# Substitutions in a minibinder against a bacterial restriction enzyme R domain protein

The site on this target, a bacterial Type I restriction enzyme R protein N-terminal domain-containing protein, poses a mixed chemical problem. Arginines and acidic residues lie among exposed nonpolar side chains, across helix, strand and loop, and a 69-residue minibinder has to accommodate them together. All structures and binding outcomes here are computed predictions rather than measurements.

Target sequence: MKPDETNPDIIVDFITGESVPHVGPEINRQRMERYLVEERGYRREEILVDAPIAIDIDGETYRSTVDLVVRIDERPLIAIKCAAGSLGSREREIVSAARLLADSPLPLAVVSDGSDAKVLDGGSGKKRGSGMAAIPSREEAVVMAQADPLPPVPADRLAREKLVFRSYDSMNVNVRSREK

Starting binder sequence: MTKEERLAKLDVELIEYQALYDHLKSNFDEFMRRVGPNDPERAREGREALRLVQKAIDEIKERQRRVAQ

The two are predicted to dock like this:
């Protein structure tokens, strides 16, 4: 086996097989992808990498991605933010994403650095658990997928969630750029 | 909904938006200290995010004034 270069510019994504830049928390995302498949039992096709999200604010569309979305039978259940810094500062962001990705809030929102995680209720935003093991197994997610959807977010609350998401997403200050 | 209930709801919204603004401003100042001059596009996006939240705060304050009449 050849040794890796000390600072590779490119990582091969575990789920998609595509080359992605080694910037920011990308290594943490790769750890999460492996964890979901190898330790929690999800199939690769059940994990959407860079899940698209688009929101309309003041007549303009803001487009971005959510790091990972877990789906069972095409029903999105868990939105995951892969962070490199404090997990607490990203909780509100990923909860807002869970409320915006579908017609009803996804049941769970997760923020993780690949070693630790916070698992939050996607509807209420309240903590459901801490640690990587708090992320549901595939078997638990299959049960979740059979439950009734959470109530839709009221329209006035939805406008607020859009501002929350855009604000945190556009100001993602955990920069991984190398100083020259 | 009564006048008092409407004003109380607006107060809760205002508190939430103000807290969002304060958090974003803190994050933006940290970004500007570490990276900002080297990433002007993200600096512009951050300023726009703060502007949008301030606009929402101003609109809530205007609604409070109208309801309070």
């Amino acid at each position: 086996m050849k040794p890796d270069e000390t600072n590779p510019d490119i990582i091969v994504d575990f789920i998609t097989g595509e080359s992605v830049p080694h910037v920011g928390p990308e290594i943490n995302r790769q750890r999460m992808e492996r964890y979901l498949v190898e330790e929690r039992g999800y199939r690769r096709e059940e994990i959407l990498v860079d899940a698209p999200i688009a929101i309309d604010i003041d007549g303009e569309t803001y487009r971005s991605t959510v790091d990972l979305v877990v789906r069972i039978d095409e029903r999105p259940l868990i939105a995951i933010k892969c962070a490199a810094g404090s997990l607490g500062s990203r909780e509100r962001e990923i909860v807002s994403a869970a409320r915006l990705l579908a017609d009803s809030p996804l049941p769970l929102a997760v923020v993780s650095d690949g070693s630790d995680a916070k698992v939050l209720d996607g509807g209420s935003g309240k903590k459901r658990g801490s640690g990587m093991a708090a992320i549901p197994s595939r078997e638990e997610a299959v049960v979740m997928a059979q439950a009734d959807p959470l109530p839709p977010v009221p329209a006035d609350r939805l406008a607020r969630e859009k501002l929350v998401f855009r604000s945190y997403d556009s100001m993602n200050v955990n920069v991984r750029s190398r100083e020259k | 909904m009564t006048k008092e209930e409407r004003l109380a709801k607006l107060d809760v919204e205002l508190i939430e938006y103000q807290a969002l603004y304060d958090h974003l401003k803190s994050n933006f100042d940290e970004f500007m200290r570490r990276v900002g001059p080297n990433d002007p596009e993200r600096a512009r996006e951050g300023r726009e995010a703060l502007r949008l939240v301030q606009k929402a705060i101003d609109e809530i304050k205007e609604r409070q004034r109208r309801v309070a009449q």

Each step modifies the current lead, initially the starting design, and substitutions carry forward only where stated.

## Step 1: V35I and A56I

If V35I and A56I are made, the current lead is predicted to remain the better binder. Binder Val35 (helix 1) and Ala56 (helix 2) only graze target Ser177 and Leu163, respectively. Both substitutions add bulk, but the variant cannot be placed reliably, so crowding is only a possibility.

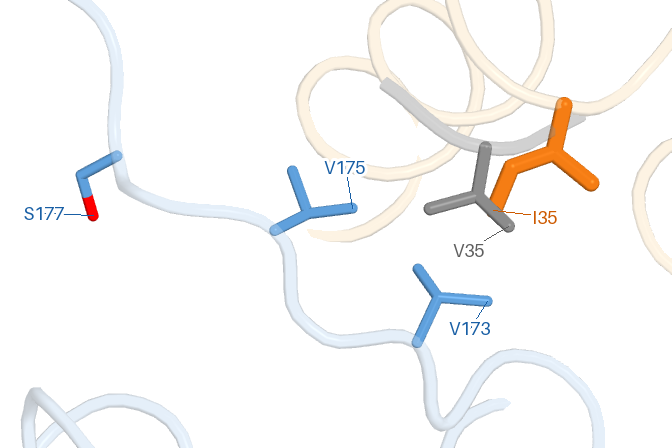
V35I, with the old side chain in gray, the new one in orange, and target Val173, Val175 and Ser177 in blue. Each close-up shows one of several predicted models, with close polar atoms joined by dashes; the text goes by what most predictions agree on, which may be fewer bonds.

## Step 2: A49E

The model indicates that A49E greatly weakens the interface. Binder Ala49, in helix 2, rests against target Ser167, and the variant has no dependable binding geometry. A space suited to a methyl group probably cannot house and solvate a carboxylate.

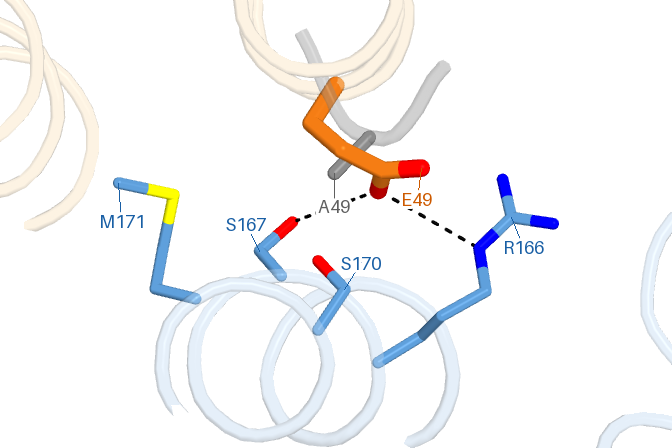
A49E beside target Arg166, Ser167, Ser170 and Met171.

## Step 3: L20R

The binder with L20R is predicted to underperform the current lead by a wide margin. Binder Leu20, in helix 1, lies against target Val164 and Tyr168. The arginine variant's placement is uncertain, but burying a charge on this nonpolar patch is likely to be costly.

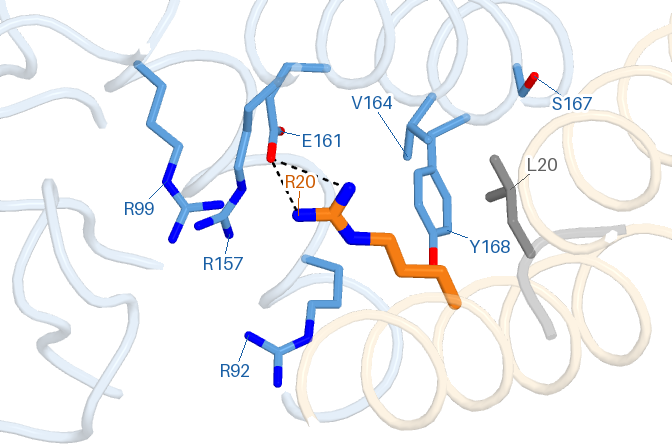
L20R with target residues including Arg92, Val164 and Tyr168.

## Step 4: L20Y

If L20Y is introduced, the current lead is expected to stay the stronger binder. No clear arrangement replaces the contacts of binder Leu20 with target Val164 and Tyr168. Tyrosine offers ample nonpolar surface, so its rigid, larger shape or its hydroxyl may be the difficulty.

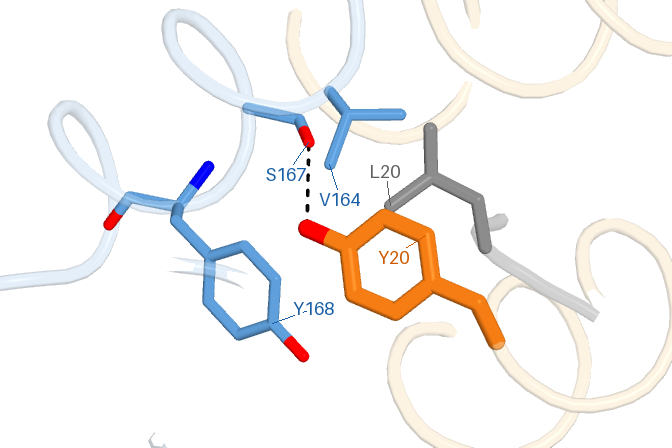
L20Y beside target Val164, Ser167 and Tyr168.

## Step 5: Y17K and R42P

In the model, Y17K with R42P weakens the interface. Binder Tyr17 (helix 1) lies on target Arg160 and Leu163, while binder Arg42 (helix 2) hydrogen-bonds to the backbone of target Asn172. Lysine might repel Arg160 and proline might distort the helix, but the variant's contacts are unresolved and the effects inseparable.

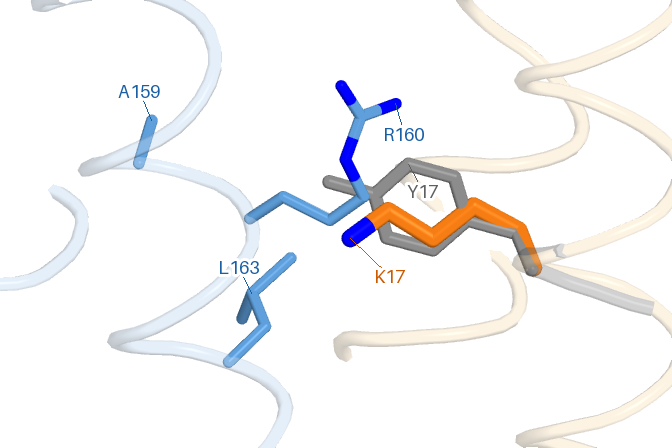
Y17K, overlaid on the earlier design's pose, with target Ala159, Arg160 and Leu163.

## Step 6: Y17R and R42K

The binder with Y17R and R42K is predicted to fall far short of the current lead, and no trustworthy complex emerges. Arginine replaces an aromatic ring with positive charge near target Arg160. Lysine preserves the charge of binder Arg42 but may not reach the backbone of target Asn172. Either could contribute.

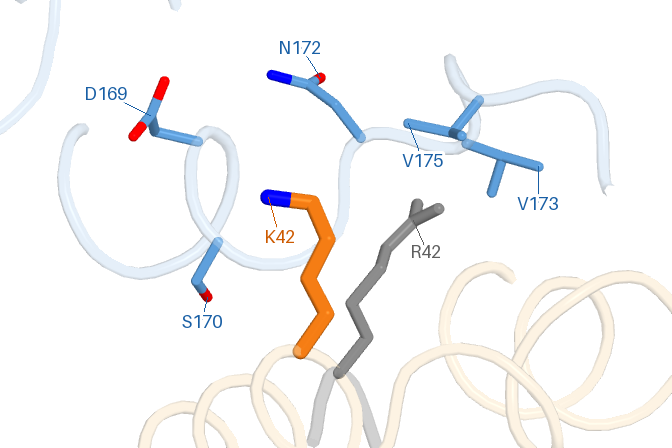
R42K near target Asp169, Ser170, Asn172, Val173 and Val175.

## Step 7: R42L

If R42L is made alone, the current lead retains the better predicted binding. A leucine side chain cannot donate the hydrogen bond that binder Arg42 makes to the backbone of target Asn172. Although the variant's geometry is uncertain, this suggests that the polar link to the loop matters.

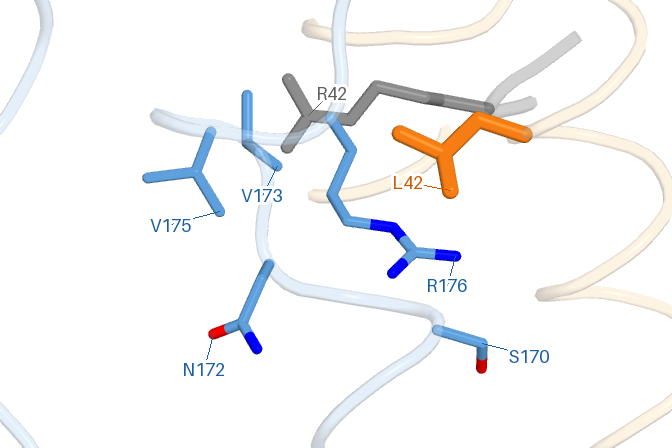
R42L near target Ser170, Asn172, Val173 and Val175.

## Step 8: L20Q

The model finds that L20Q weakens the interface, and it cannot position the variant with confidence. Glutamine brings a polar amide where binder Leu20 meets target Val164 and Tyr168. With arginine and tyrosine also losing, the position appears to prefer a compact aliphatic side chain.

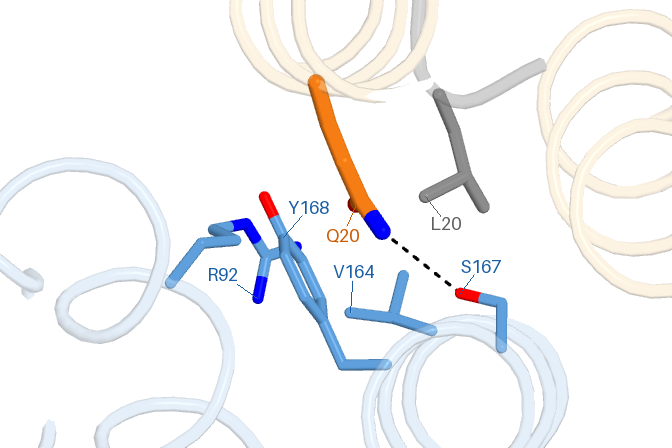
L20Q with target Arg92, Val164, Ser167 and Tyr168.

## Step 9: E16S and R42A

The binder with E16S and R42A is expected to bind far less well than the current lead. The shorter side chains give up the salt bridge from binder Glu16 (helix 1) to target Arg160 and the hydrogen bond from binder Arg42 to target Asn172. No reliable binding mode results, and each substitution's share is unknown.

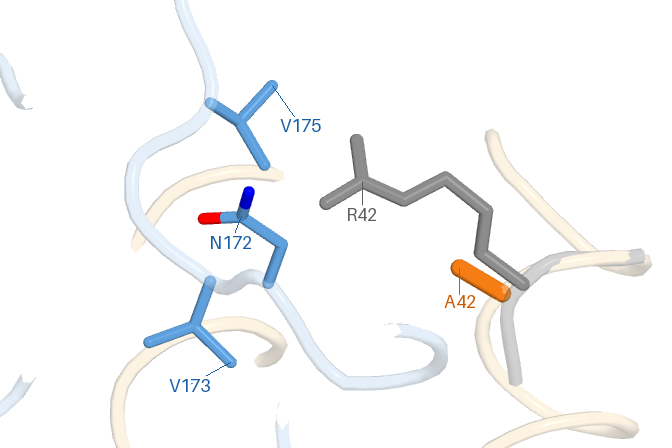
R42A, overlaid on the earlier design's pose, with target Asn172, Val173 and Val175.

## Step 10: K9Y

If K9Y is made, the current lead is predicted to be outperformed by a wide margin, and the substitution carries forward. Binder position 9, in helix 1, exchanges a salt bridge with target Asp156 for a hydrogen bond. Farther along the helix, binder Phe31 gains contact with target Met171, and binder Arg34 and Val35 with target Val173. The local exchange hardly explains the gain, which may reflect better seating of the whole helix.

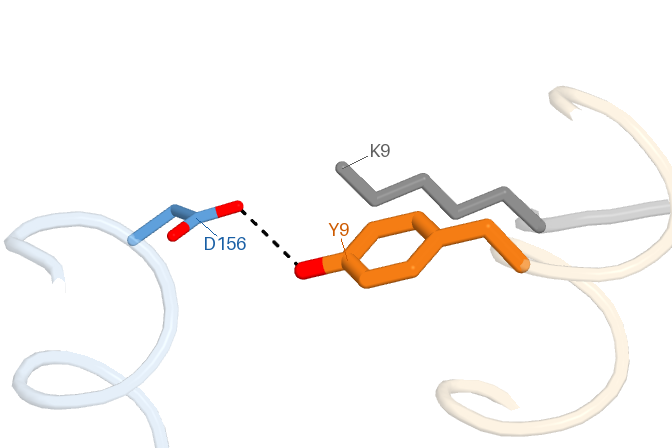
K9Y beside target Asp156.

## Step 11: F31M

According to the model, F31M greatly weakens the interface. Binder Phe31, in helix 1, covers target Met171 and Val173, whereas methionine holds no persistent contact, and binder Arg34 also loses Val173. A broad, rigid ring seems to support this loop better than a flexible chain does.

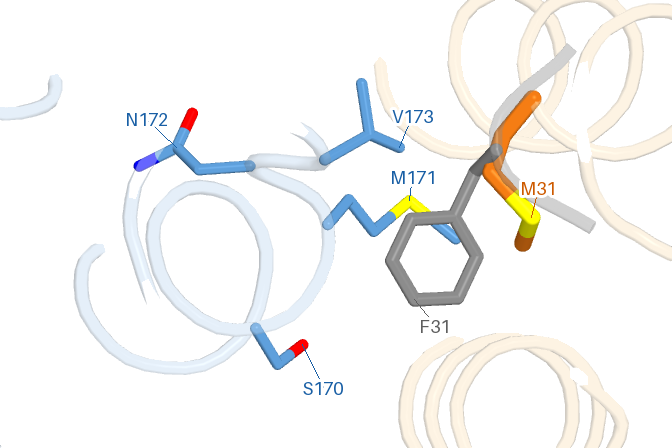
F31M with target Ser170, Met171, Asn172 and Val173.

## Step 12: E13V and E45Q

The binder with E13V and E45Q is predicted to outbind the current lead, and both substitutions carry forward alongside K9Y. In helix 1, binder Val13 only brushes target Arg160, with which Glu13 forms a salt bridge. In helix 2, binder Gln45 keeps a backbone hydrogen bond to target Arg166 and adds packing against target Tyr62.

Elsewhere, binder Leu20 gains target Leu163, binder Arg42 gains target Val175, and binder Arg44 pairs with target Glu60. The hydrogen bond of binder Tyr9 disappears, as does the packing of binder Glu16 on target Arg160 and binder Ala49 on target Ser167. Removing a charge may ease helix 2 toward the target's acidic residues, but neither substitution is tested alone.

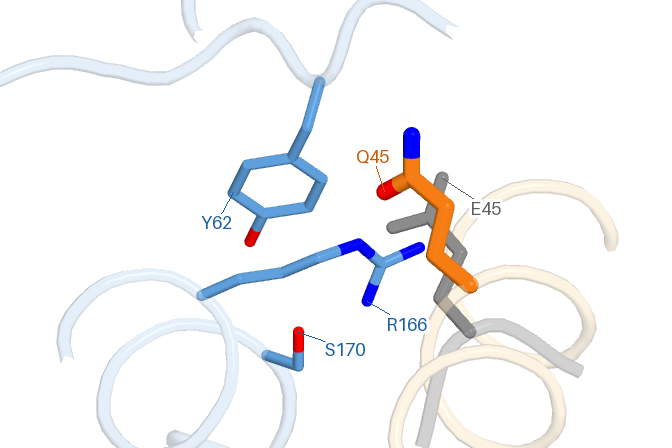
E45Q beside target Tyr62, Arg166 and Ser170.

## Step 13: H23N and L24M

If H23N and L24M are introduced, the current lead is expected to remain much the better binder. In helix 1, binder Asn23 scarcely reaches target Tyr168, against which His23 rests. Binder Met24 keeps the leucine's contact with target Ser167 but loses Met171. Binder Phe31 also leaves Met171, and binder Gln45 leaves target Tyr62. This lost packing apparently outweighs gains such as the restored hydrogen bond of binder Tyr9.

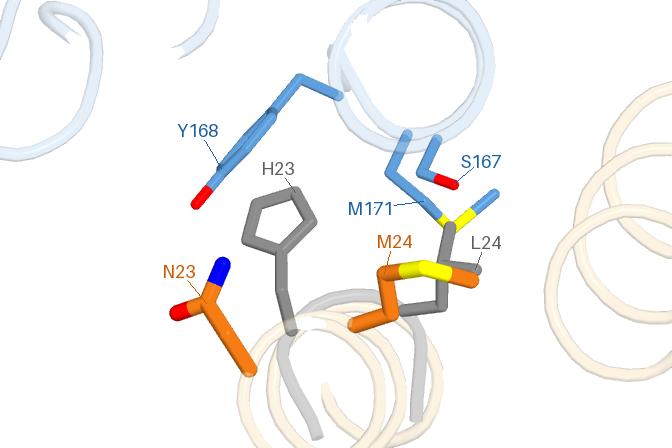
H23N and L24M with target Ser167, Tyr168 and Met171.

## Step 14: F31M and A49Y

The model indicates that F31M with A49Y severely weakens the interface, leaving the complex ill defined. Binder Ala49 lightly touches target Arg166 and Ser170, where tyrosine may not fit. However, F31M removes the ring on target Met171 and Val173 and is very costly alone, so the effect of A49Y is unknown.

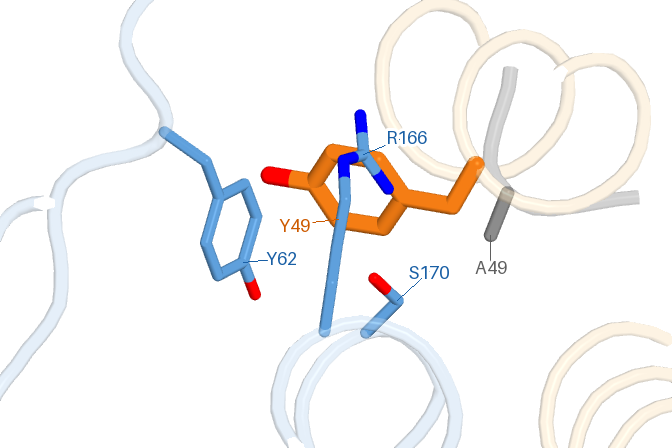
A49Y, overlaid on the earlier design's pose, with target Tyr62, Arg166 and Ser170.

## Step 15: E16N and L50F

The binder with E16N and L50F is predicted to underperform the current lead. Binder Glu16 forms salt bridges with target Arg92 and Arg160 and lies against Val164, while asparagine merely skims Arg92. In helix 2, binder Phe50 loses the leucine's contact with target Met171. Lost charge pairing is a plausible cause, though it is not isolated.

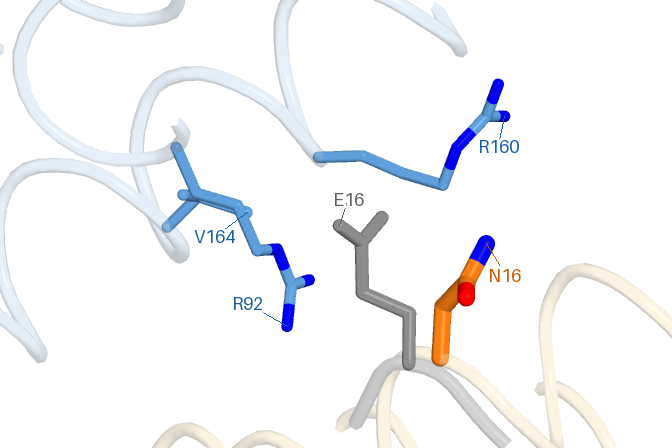
E16N beside target Arg92, Arg160 and Val164.

## Step 16: L50D

If L50D is made, the current lead is roughly matched in predicted binding and is retained. Binder position 50 loses its contact with target Met171, while binder Val13 settles against target Arg160. The leucine's contact appears dispensable, perhaps because helix 1 also covers Met171.

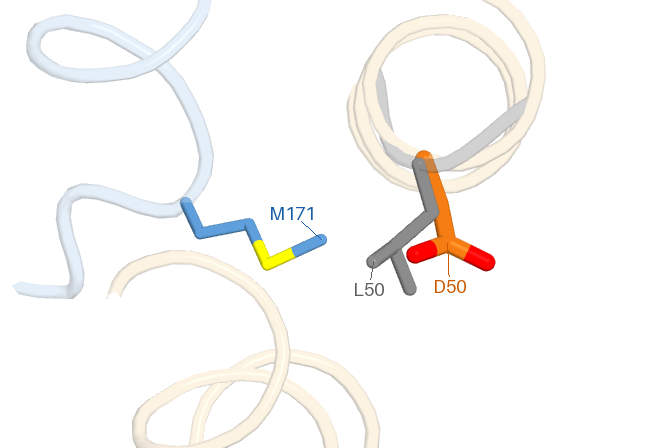
L50D near target Met171.

## Step 17: K55I

In the model, K55I leaves the interface about as strong as before, and it is not adopted. Binder Lys55, in helix 2, forms a salt bridge with target Asp58, whereas isoleucine finds no lasting partner. The bridge may be redundant, since binder Arg51 also pairs with Asp58 in the current lead.

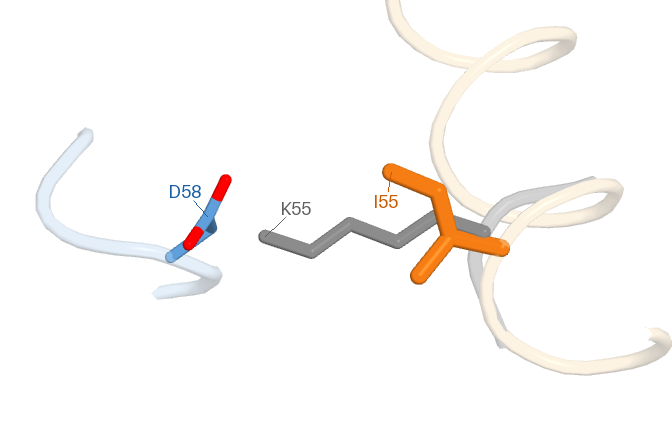
K55I near target Asp58.

## Step 18: R34L

The binder with R34L is predicted to roughly match the current lead, which stays in place. Either side chain at this helix 1 position rests on target Val173, suggesting that the contact depends on hydrocarbon rather than charge. Binder Val13 gains packing on target Arg160, while binder Arg42 loses target Val175.

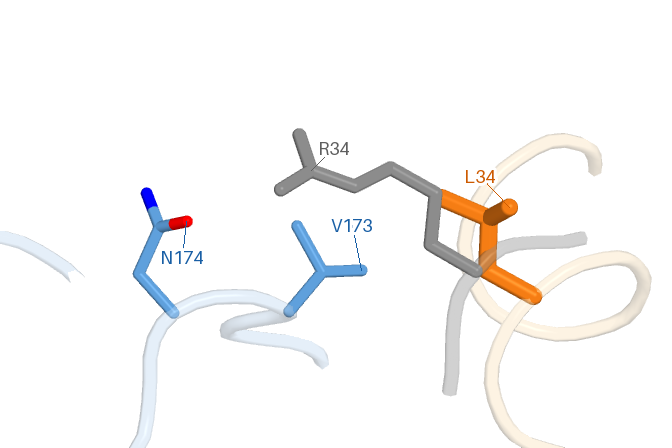
R34L beside target Val173 and Asn174.

## The design with K9Y, E13V and E45Q

The best design overall carries K9Y, E13V and E45Q. Its interface is modelled with confidence, and its predicted binding is far better than that of the starting design.

Final binder sequence: MTKEERLAYLDVVLIEYQALYDHLKSNFDEFMRRVGPNDPERARQGREALRLVQKAIDEIKERQRRVAQ

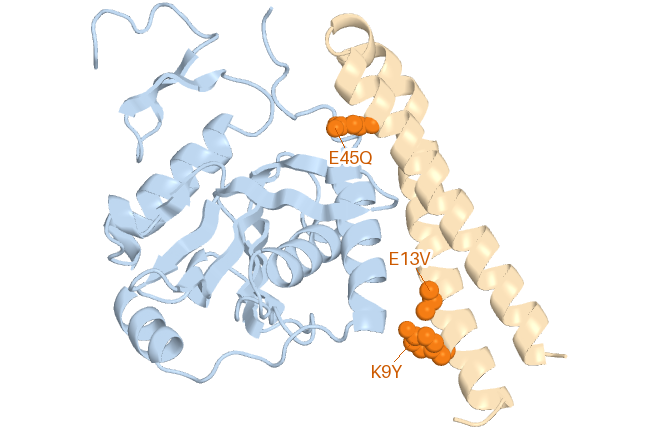
The final complex, with the target in pale blue, the binder in pale orange, and side chains that differ from the start as orange spheres.

The predictions favor a binder that lays a largely nonpolar face along the target from Leu163 to Val173. Single substitutions support an aliphatic Leu20 against target Val164 and Tyr168, and an aromatic Phe31 over target Met171 and Val173. Binder Tyr17, His23 and Leu24 extend this face, although their evidence comes from paired substitutions.

Around that face, the model prefers binder Arg42 as a hydrogen-bond donor to the target loop, a small residue at position 49, and probably an acidic Glu16 facing target Arg92 and Arg160. It also favors binder Tyr9, despite the later loss of its hydrogen bond, and Val13 with Gln45 as a pair. Binder positions 34, 50 and 55 each tolerate a marked change in chemistry. The predictions disfavor charged, polar or bulky residues at position 20, glutamate at 49, loss of the ring at 31, and replacement of the arginine at 42.